# Mutating a nanobody against a Spirosoma response regulator receiver protein

The target is a response regulator receiver protein from Spirosoma, or possibly one domain of it.

Target sequence: MYMDTRTERGLVIFIATDSDDEFYFYRQAFADVCPVAILYFFTRKGDLLDALKQDIYPKPALIVMDWNMAARKGYVVLSWLAQSPVWQVIPVVIMTDAHKPVDEVKCAQLGYELVLPKEPSYTKQLKQLRGLVRAFM

Starting nanobody (VHH) sequence: DVQLQASGGGSVQAGGSLRLSCVASQNLSYNSQLGWYRQVPGSQRERVALIYRRFIGYAGSVEGRFTISRDNAKNSIYLQMNNLKPEDSAVYYCRALSGDEYWGQGTQVTVSS

The predicted pose of the binder on its target:
């Protein structure tokens, strides 16, 4: 018996980050703000695009992607997501380090308008993530 | 091409309120990221508030005092600013990011002690 994919997608979050330190942060933070969320982590050790093409994961309600992953290899991951009828409707938030210049306009031209700086304190980071959960899940 | 017209700035005493308005020349997509930024001479323009679909975010310095909202029927976004402080004095700009980036001309807010 297979559950409704919309229900499964409502619980799933993809997290794409180059930083091992951020695994512990996101795991801890989502345990607080959305304990029922099912998190899939993607790092540079695995090719994110290859993993997505294998289509072996539940579709997520939200993709949280570091800027470095989003901009890598000429925005290849964002471009691929934008061209896929299934993936293009999934919201992506691109997370940046504070004060780091990023090309928001390029992302918006690909259809990804939400770029947020990482907040400086854990309390503010939780607030930011709660807002994302409320908006997209 | 979208033109944004910001208004509602002015001078107020500390503790006062102002409401900024920004009217777009044409319909703004549900997927547009809309926001308010502010700039003091000699500083970088900083984001104060944004709205994207149902997501709303604020700078920490204004959270609890400022409220961003949108009125799709009027192609407008607003910034309600309460309990204003002298450090809120700046030129405020609205911005729309919808494939391309569009900025309003700015409206001056001056808060005196």
């Amino acid at each position: 018996m297979y559950m409704d994919t919309r229900t499964e997608r409502g619980l799933v979050i993809f997290i794409a980050t180059d930083s091992d330190d951020e695994f512990y942060f996101y795991r801890q933070a989502f345990a607080d703000v959305c304990p029922v969320a099912i998190l899939y982590f993607f790092t540079r050790k695995g090719d994110l695009l290859d993993a997505l093409k294998q289509d072996i994961y539940p579709k997520p309600a939200l993709i949280v992607m570091d800027w470095n992953m989003a901009a890598r290899k000429g925005y290849v991951v964002l471009s691929w997501l934008a061209q896929s009828p299934v993936w293009q409707v999934i919201p992506v938030v691109i997370m940046t380090d504070a004060h780091k210049p990023v090309d928001e306009v390029k992302c918006a031209q690909l259809g990804y308008e939400l770029v947020l700086p990482k907040e400086p304190s854990y309390t503010k980071q939780l607030k930011q993530l709660r807002g994302l959960v409320r908006a997209f899940m | 091409d979208v033109q944004l017209q910001a208004s509602g700035g002015g001078s107020v005493q500390a503790g006062g309120s102002l409401r900024l308005s920004c009217v777009a020349s044409q319909n703004l997509s549900y997927n547009s990221q809309l926001g308010w930024y502010r700039q003091v001479p000699g500083s970088q323009r900083e984001r104060v508030a944004l709205i994207y679909r149902r997501f709303i975010g604020y700078a920490g310095s204004v959270e609890g005092r400022f409220t961003i909202s949108r009125d799709n029927a009027k192609n407008s976004i607003y910034l309600q600013m309460n309990n204003l402080k002298p450090e809120d004095s700046a030129v405020y700009y609205c911005r729309a990011l919808s494939g391309d980036e569009y900025w309003g001309q700015g409206t001056q807010v001056t808060v005196s002690s």

All structures and outcomes here are computational predictions, untested by experiment.

The site on the target has three parts. One helix presents Glu104, Val105, Ala108 and Gln109. A central stretch runs from loop residue Glu113 through a strand bearing Leu114 and Leu116 to Glu119. Another helix, presenting residues from Lys127 to Phe136, forms a largely hydrophobic patch with those leucines.

The starting binder meets the first helix with its CDR3 loop, target Glu113 with CDR1, and the hydrophobic patch with CDR2. Its framework residue Glu63 forms a salt bridge with target Lys127. Each variant is made from and compared with the reference, meaning the best design so far.

## Variant 1: G99A

Binder Gly99, in CDR3, only grazes target Val105, Ala108, Gln109 and Glu113. With G99A included, the binder is predicted to track the reference closely.

Ala99 rests against target Gln109, and binder Tyr52 gains a hydrogen bond to target Glu113. There seems to be room for a methyl group but little reward for it, and Gly99 stays.

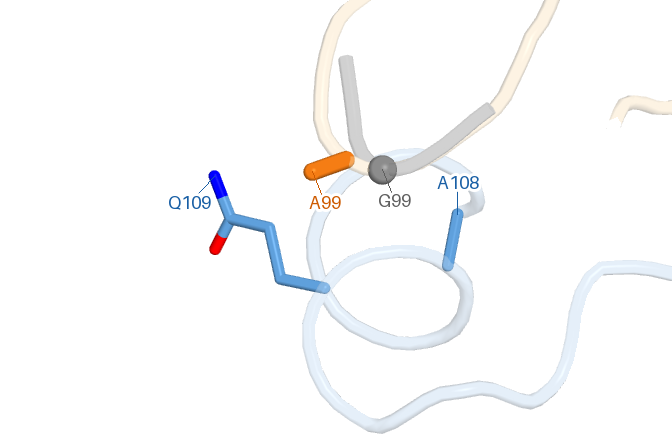
G99A beside target Ala108 and Gln109, with the old side chain in gray, the new one in orange and target residues in blue. Each close-up shows one of several predicted models, with close polar atoms joined by dashes; the text follows the consensus of the predictions, so the two can differ.

## Variant 2: F55Q

Binder Phe55, in CDR2, lies against target Leu116, Gly131, Leu132 and Phe136. Against the reference, the F55Q variant loses heavily on predicted affinity.

No reliable binding arrangement emerges. Polar glutamine is probably a poor substitute for an aromatic ring on this nonpolar surface, so Phe55 is kept.

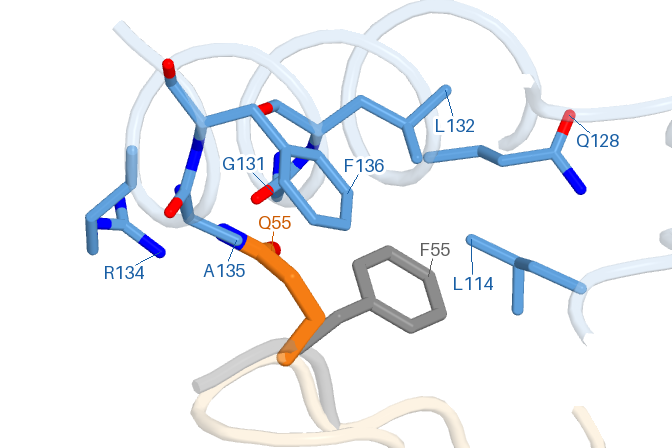
F55Q laid onto the reference pose, near target Leu114, Gly131, Leu132 and Phe136.

## Variant 3: E101K

Binder Glu101, in CDR3, leans on target Val105. In the prediction, E101K appears to impair binding severely.

The variant cannot be placed on the target with confidence. A contact with valine does not explain such sensitivity, although reversing the charge might disturb the loop itself.

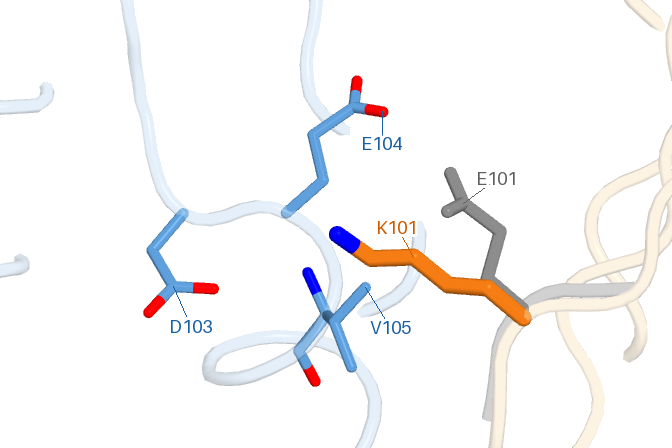
E101K laid onto the reference pose, near target Asp103, Glu104 and Val105.

## Variant 4: R95G

Binder Arg95, in CDR3, forms a salt bridge with target Glu104. Under R95G, the interface is expected to become far weaker.

The geometry of the complex is now uncertain. Glycine removes the charge pair and loosens the backbone, and either change could be responsible.

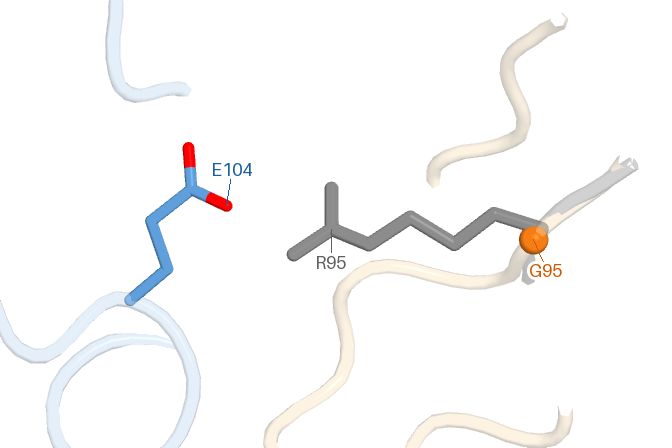
R95G laid onto the reference pose, opposite target Glu104.

## Variant 5: L97Y

Binder Leu97, in CDR3, sits against target Val105 and Ala108. As long as L97Y is included, the binder is predicted to underperform the reference by a wide margin.

No dependable pose is found. Tyrosine's larger, rigid ring may not fit where leucine meets the helix.

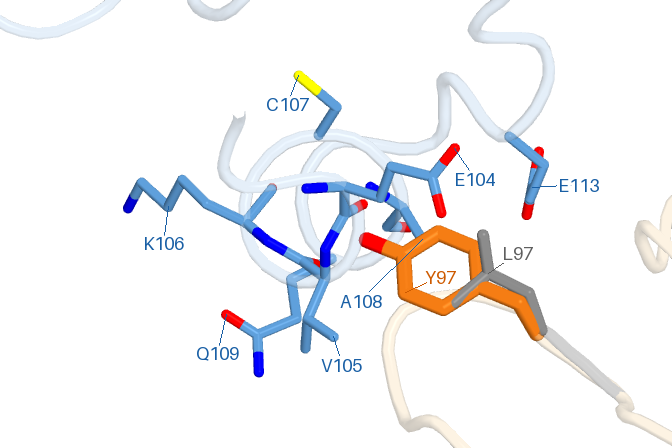
L97Y laid onto the reference pose, among target Glu104, Val105, Ala108 and Glu113.

## Variant 6: R95P

The reference still pairs binder Arg95 with target Glu104. Against it, the R95P variant loses badly on computed affinity.

Its placement is again uncertain. Proline restricts the backbone whereas glycine frees it, so their shared loss of the arginine side chain and its salt bridge is the simplest explanation.

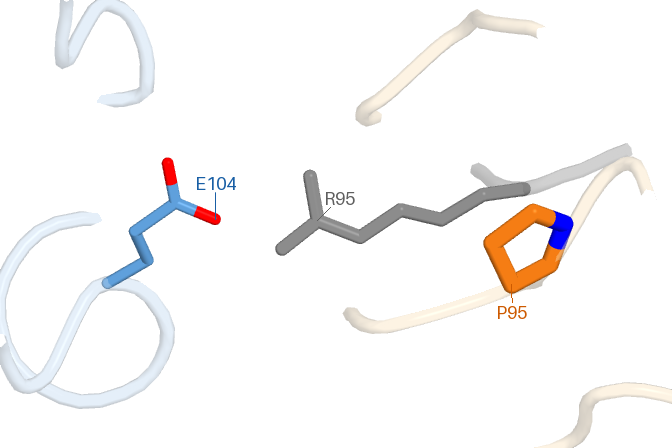
R95P laid onto the reference pose, opposite target Glu104.

## Variant 7: Q33R

Binder Gln33, in CDR1, lies against target Glu113 and hydrogen-bonds to its backbone. Q33R appears to impair modelled binding greatly.

The prediction settles on no trustworthy complex. Although arginine complements the nearby acidic residues in charge, it may be too long to reproduce glutamine's backbone hydrogen bond. The starting design remains the reference.

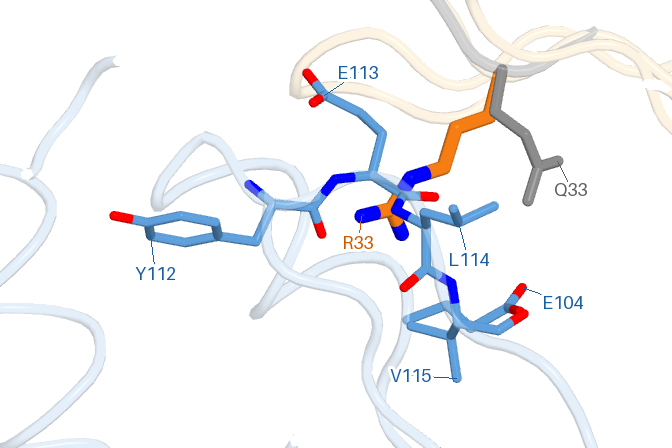
Q33R laid onto the reference pose, near target Glu104, Glu113, Leu114 and Val115.

## Variant 8: N31E

Binder Asn31, in CDR1, makes only marginal contact with target Glu113. Under N31E, the interface is predicted to become stronger.

Glu31 has an equally faint contact with that target residue, so the contacts do not explain the gain. N31E is carried forward in the new reference.

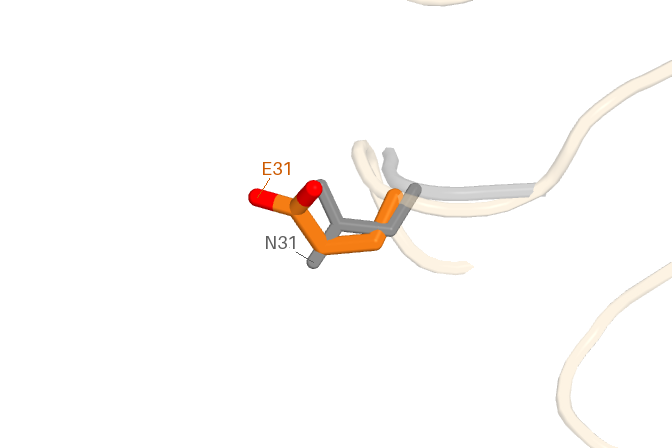
N31E, with no target residue close enough to be drawn.

## Variant 9: L97V

In this reference, binder Leu97 contacts target Glu104, Val105 and Ala108. With L97V included, the binder is expected to fall far short of the reference.

There is no reliable pose. Valine is hydrophobic too, but it is shorter and branches nearer the backbone. Together with the tyrosine result, this suggests that shape matters here.

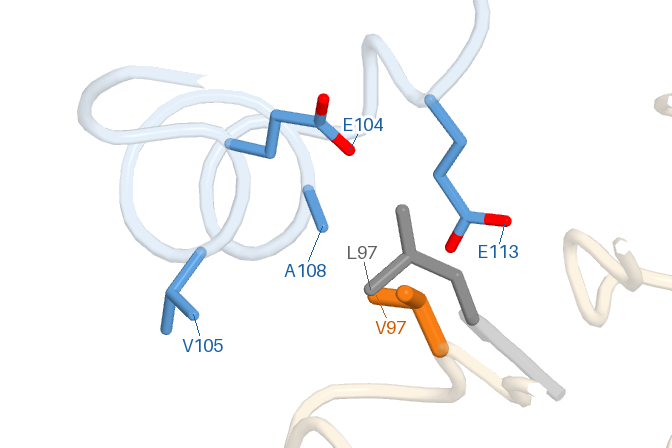
L97V with target Glu104, Val105, Ala108 and Glu113.

## Variant 10: Y52H

Binder Tyr52, in CDR2, spans target Glu113, Leu114 and Phe136. Against the reference, the Y52H variant loses a great deal of predicted affinity.

How it would sit on the target is unclear. The smaller, more polar histidine probably cannot cover the same surface between strand and helix.

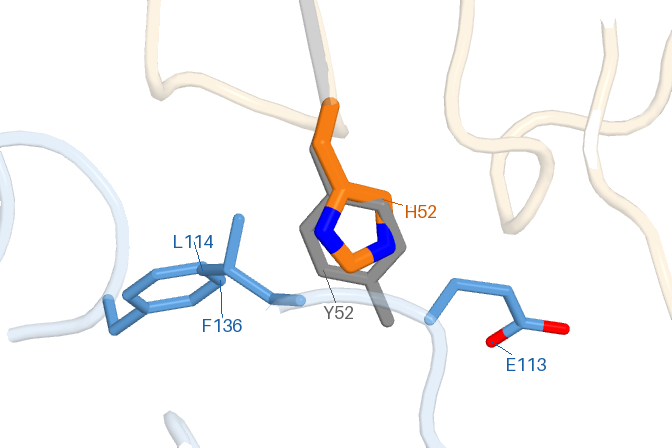
Y52H laid onto the reference pose, near target Glu113, Leu114 and Phe136.

## Variant 11: R53K

Binder Arg53, in CDR2, just brushes target Pro91 and Phe136. R53K appears to impair computed binding sharply.

No convincing complex results, even though the charge is preserved. Such light contacts do not account for the loss; arginine may instead help shape the loop.

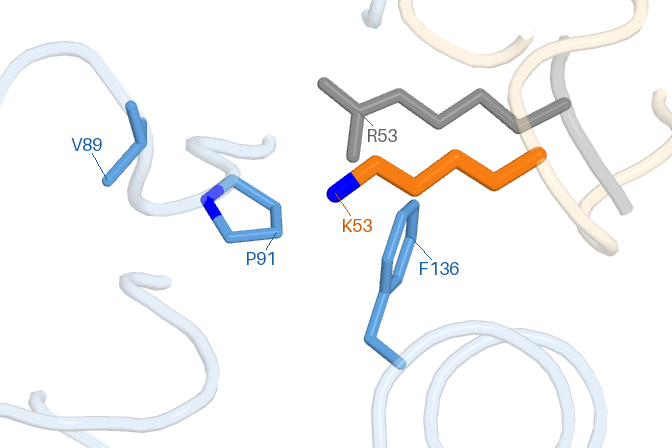
R53K with target Val89, Pro91 and Phe136.

## Variant 12: R54G

In the current reference, binder Arg54 of CDR2 rests on target Ala135 and hydrogen-bonds to the backbone of target Arg134. Under R54G, the modelled interface becomes neither stronger nor weaker.

Gly54 scarcely reaches target Ala135, which suggests that the arginine's contacts bring little net benefit. The reference keeps Arg54.

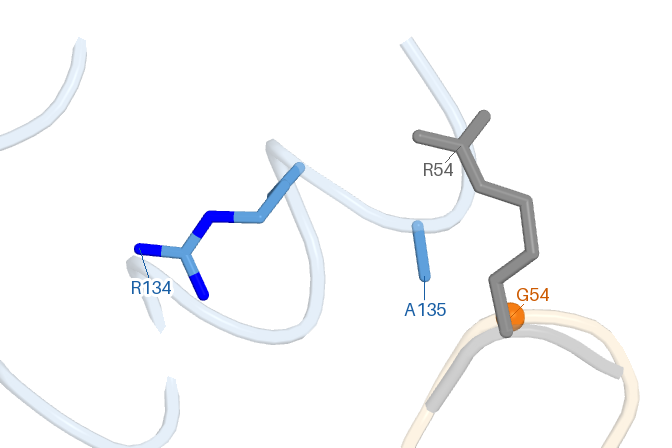
R54G with target Arg134 and Ala135.

## Variant 13: G57E

Binder Gly57, in CDR2, has no consistent contact with the target. As long as G57E is included, the binder is predicted to outbind the reference by a large margin.

Glu57 hydrogen-bonds to target Gln128. It also lies near the like charge of target Glu119, and binder Asp100 loses a hydrogen bond to target Gln109. The new bond beside the hydrophobic patch plausibly outweighs these costs. G57E joins N31E in the reference.

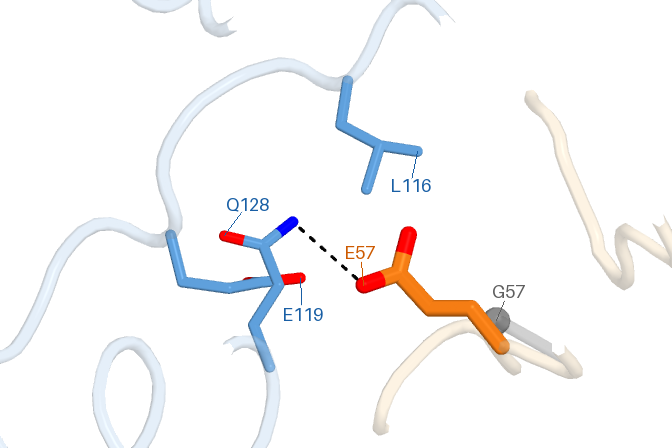
G57E with target Leu116, Glu119 and Gln128.

## Variant 14: E31N

Binder Glu31 only skims target Glu113, and E31N restores the starting residue. Against the reference, this variant ties on predicted affinity.

Asn31 makes the same slight contact. The earlier advantage of glutamate is not evident with Glu57 present, so a mutation's value may depend on its background. The reference retains Glu31.

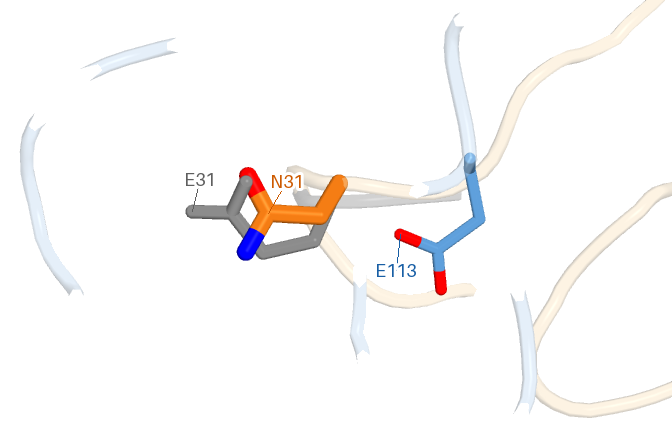
E31N with target Glu113.

## Variant 15: E57Y

Binder Glu57 hydrogen-bonds to target Gln128 while lying close to target Glu119. In the prediction, E57Y appears to impair binding.

Tyr57 merely grazes target Glu119. Elsewhere, binder Arg47 gains a salt bridge with target Glu104 and binder Glu63 settles against target Lys127. Neither these gains nor the removal of the like charge compensates, which supports the inference that the bond to target Gln128 matters. Glu57 stays.

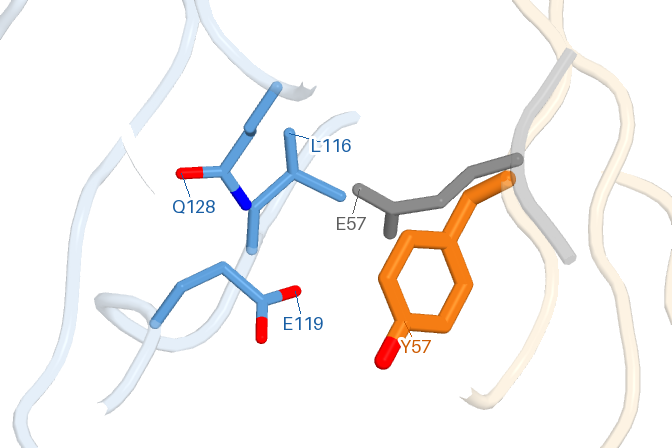
E57Y with target Leu116, Glu119 and Gln128.

## Variant 16: S98R

Binder Ser98, in CDR3, hardly reaches target Glu113. Under S98R, the interface is expected to become stronger.

Arg98 forms a salt bridge with that glutamate. Its length and positive charge probably turn a near miss into a useful interaction. S98R is carried forward.

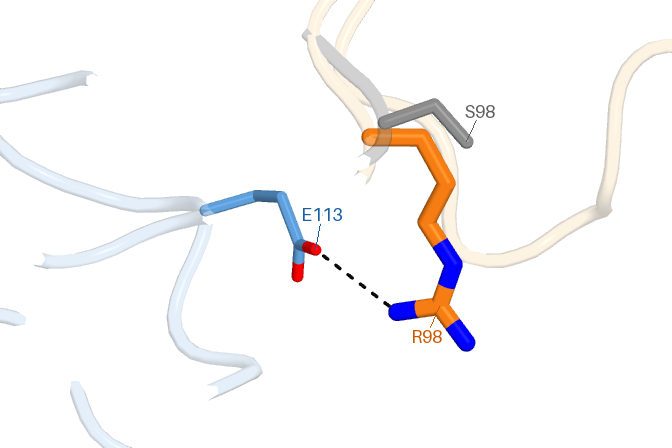
S98R with target Glu113.

## Variant 17: Q33E

Binder Gln33 now hydrogen-bonds to target Glu104, while keeping its packing and backbone bond with target Glu113. With Q33E included, the binder is predicted to underperform the reference.

Glu33 makes only faint contact with target Glu113, Leu114 and Val115. Glutamate matches glutamine in size, but its charged side chain cannot donate hydrogen bonds and is probably repelled by this acidic region. Taken with Q33R, this points to a need for both glutamine's length and its amide.

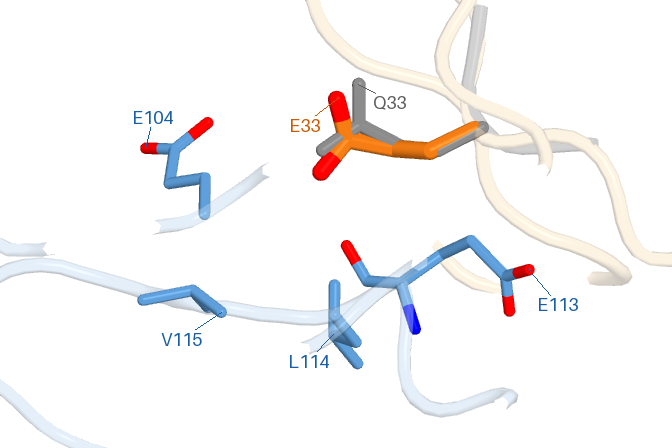
Q33E with target Glu104, Glu113, Leu114 and Val115.

## Variant 18: L97I

Binder Leu97 now nestles among target Glu104, Val105, Ala108 and Glu113. Against the reference, the L97I variant loses heavily on modelled affinity.

Ile97 still rests on target Glu113 but gives up the packing against the helix. Since the two residues are isomers, the position of the branch is the likely cause. Leu97 is kept.

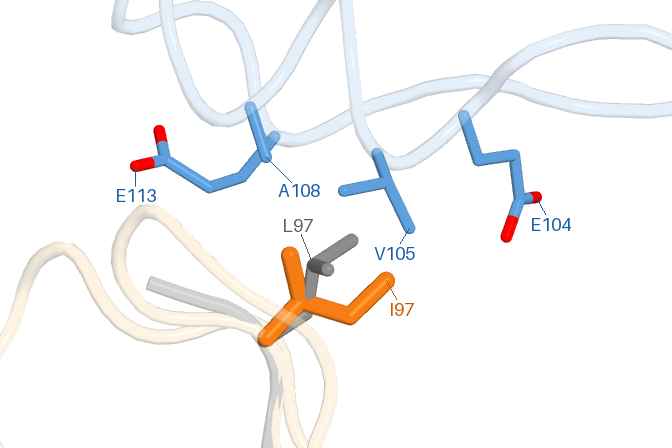
L97I with target Glu104, Val105, Ala108 and Glu113.

## The design with N31E, G57E and S98R

The best design overall carries N31E, G57E and S98R. It is predicted to bind far better than the starting nanobody, and its interface is modelled with confidence.

Final sequence: DVQLQASGGGSVQAGGSLRLSCVASQNLSYESQLGWYRQVPGSQRERVALIYRRFIEYAGSVEGRFTISRDNAKNSIYLQMNNLKPEDSAVYYCRALRGDEYWGQGTQVTVSS

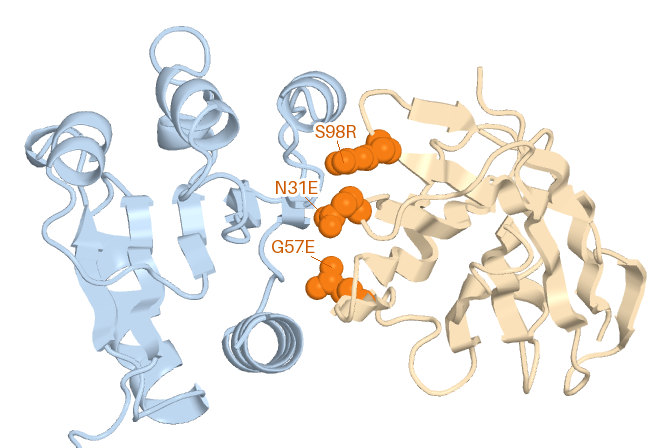
The whole final complex, with the target in pale blue, the binder in pale orange and the side chains that differ from the start as orange spheres.

## What this target wants from a binder

On the target's hydrophobic patch around Leu114, Leu116, Leu132 and Phe136, the predictions favor the large aromatic rings of binder Tyr52 and Phe55. Against target Val105 and Ala108, they favor leucine at binder position 97 over tyrosine, valine and even isoleucine.

Around this packing they favor polar partners of suitable reach. Binder Arg95 and Arg98 pair with target Glu104 and Glu113, respectively, and the amide of binder Gln33 donates hydrogen bonds in the same acidic region. On the other helix, binder Glu57 bonds to target Gln128. Binder Glu63 pairs with target Lys127, though no mutation tests its importance.

The predictions argue against smaller, more polar replacements for the aromatics, arginine or glutamate at binder position 33, and removal of the side chains at 95 and 57. They also disfavor lysine in place of binder Arg53 or Glu101, for reasons the contacts leave open. Binder positions 54 and 99 tolerate the changes tried, as does position 31 once Glu57 is present.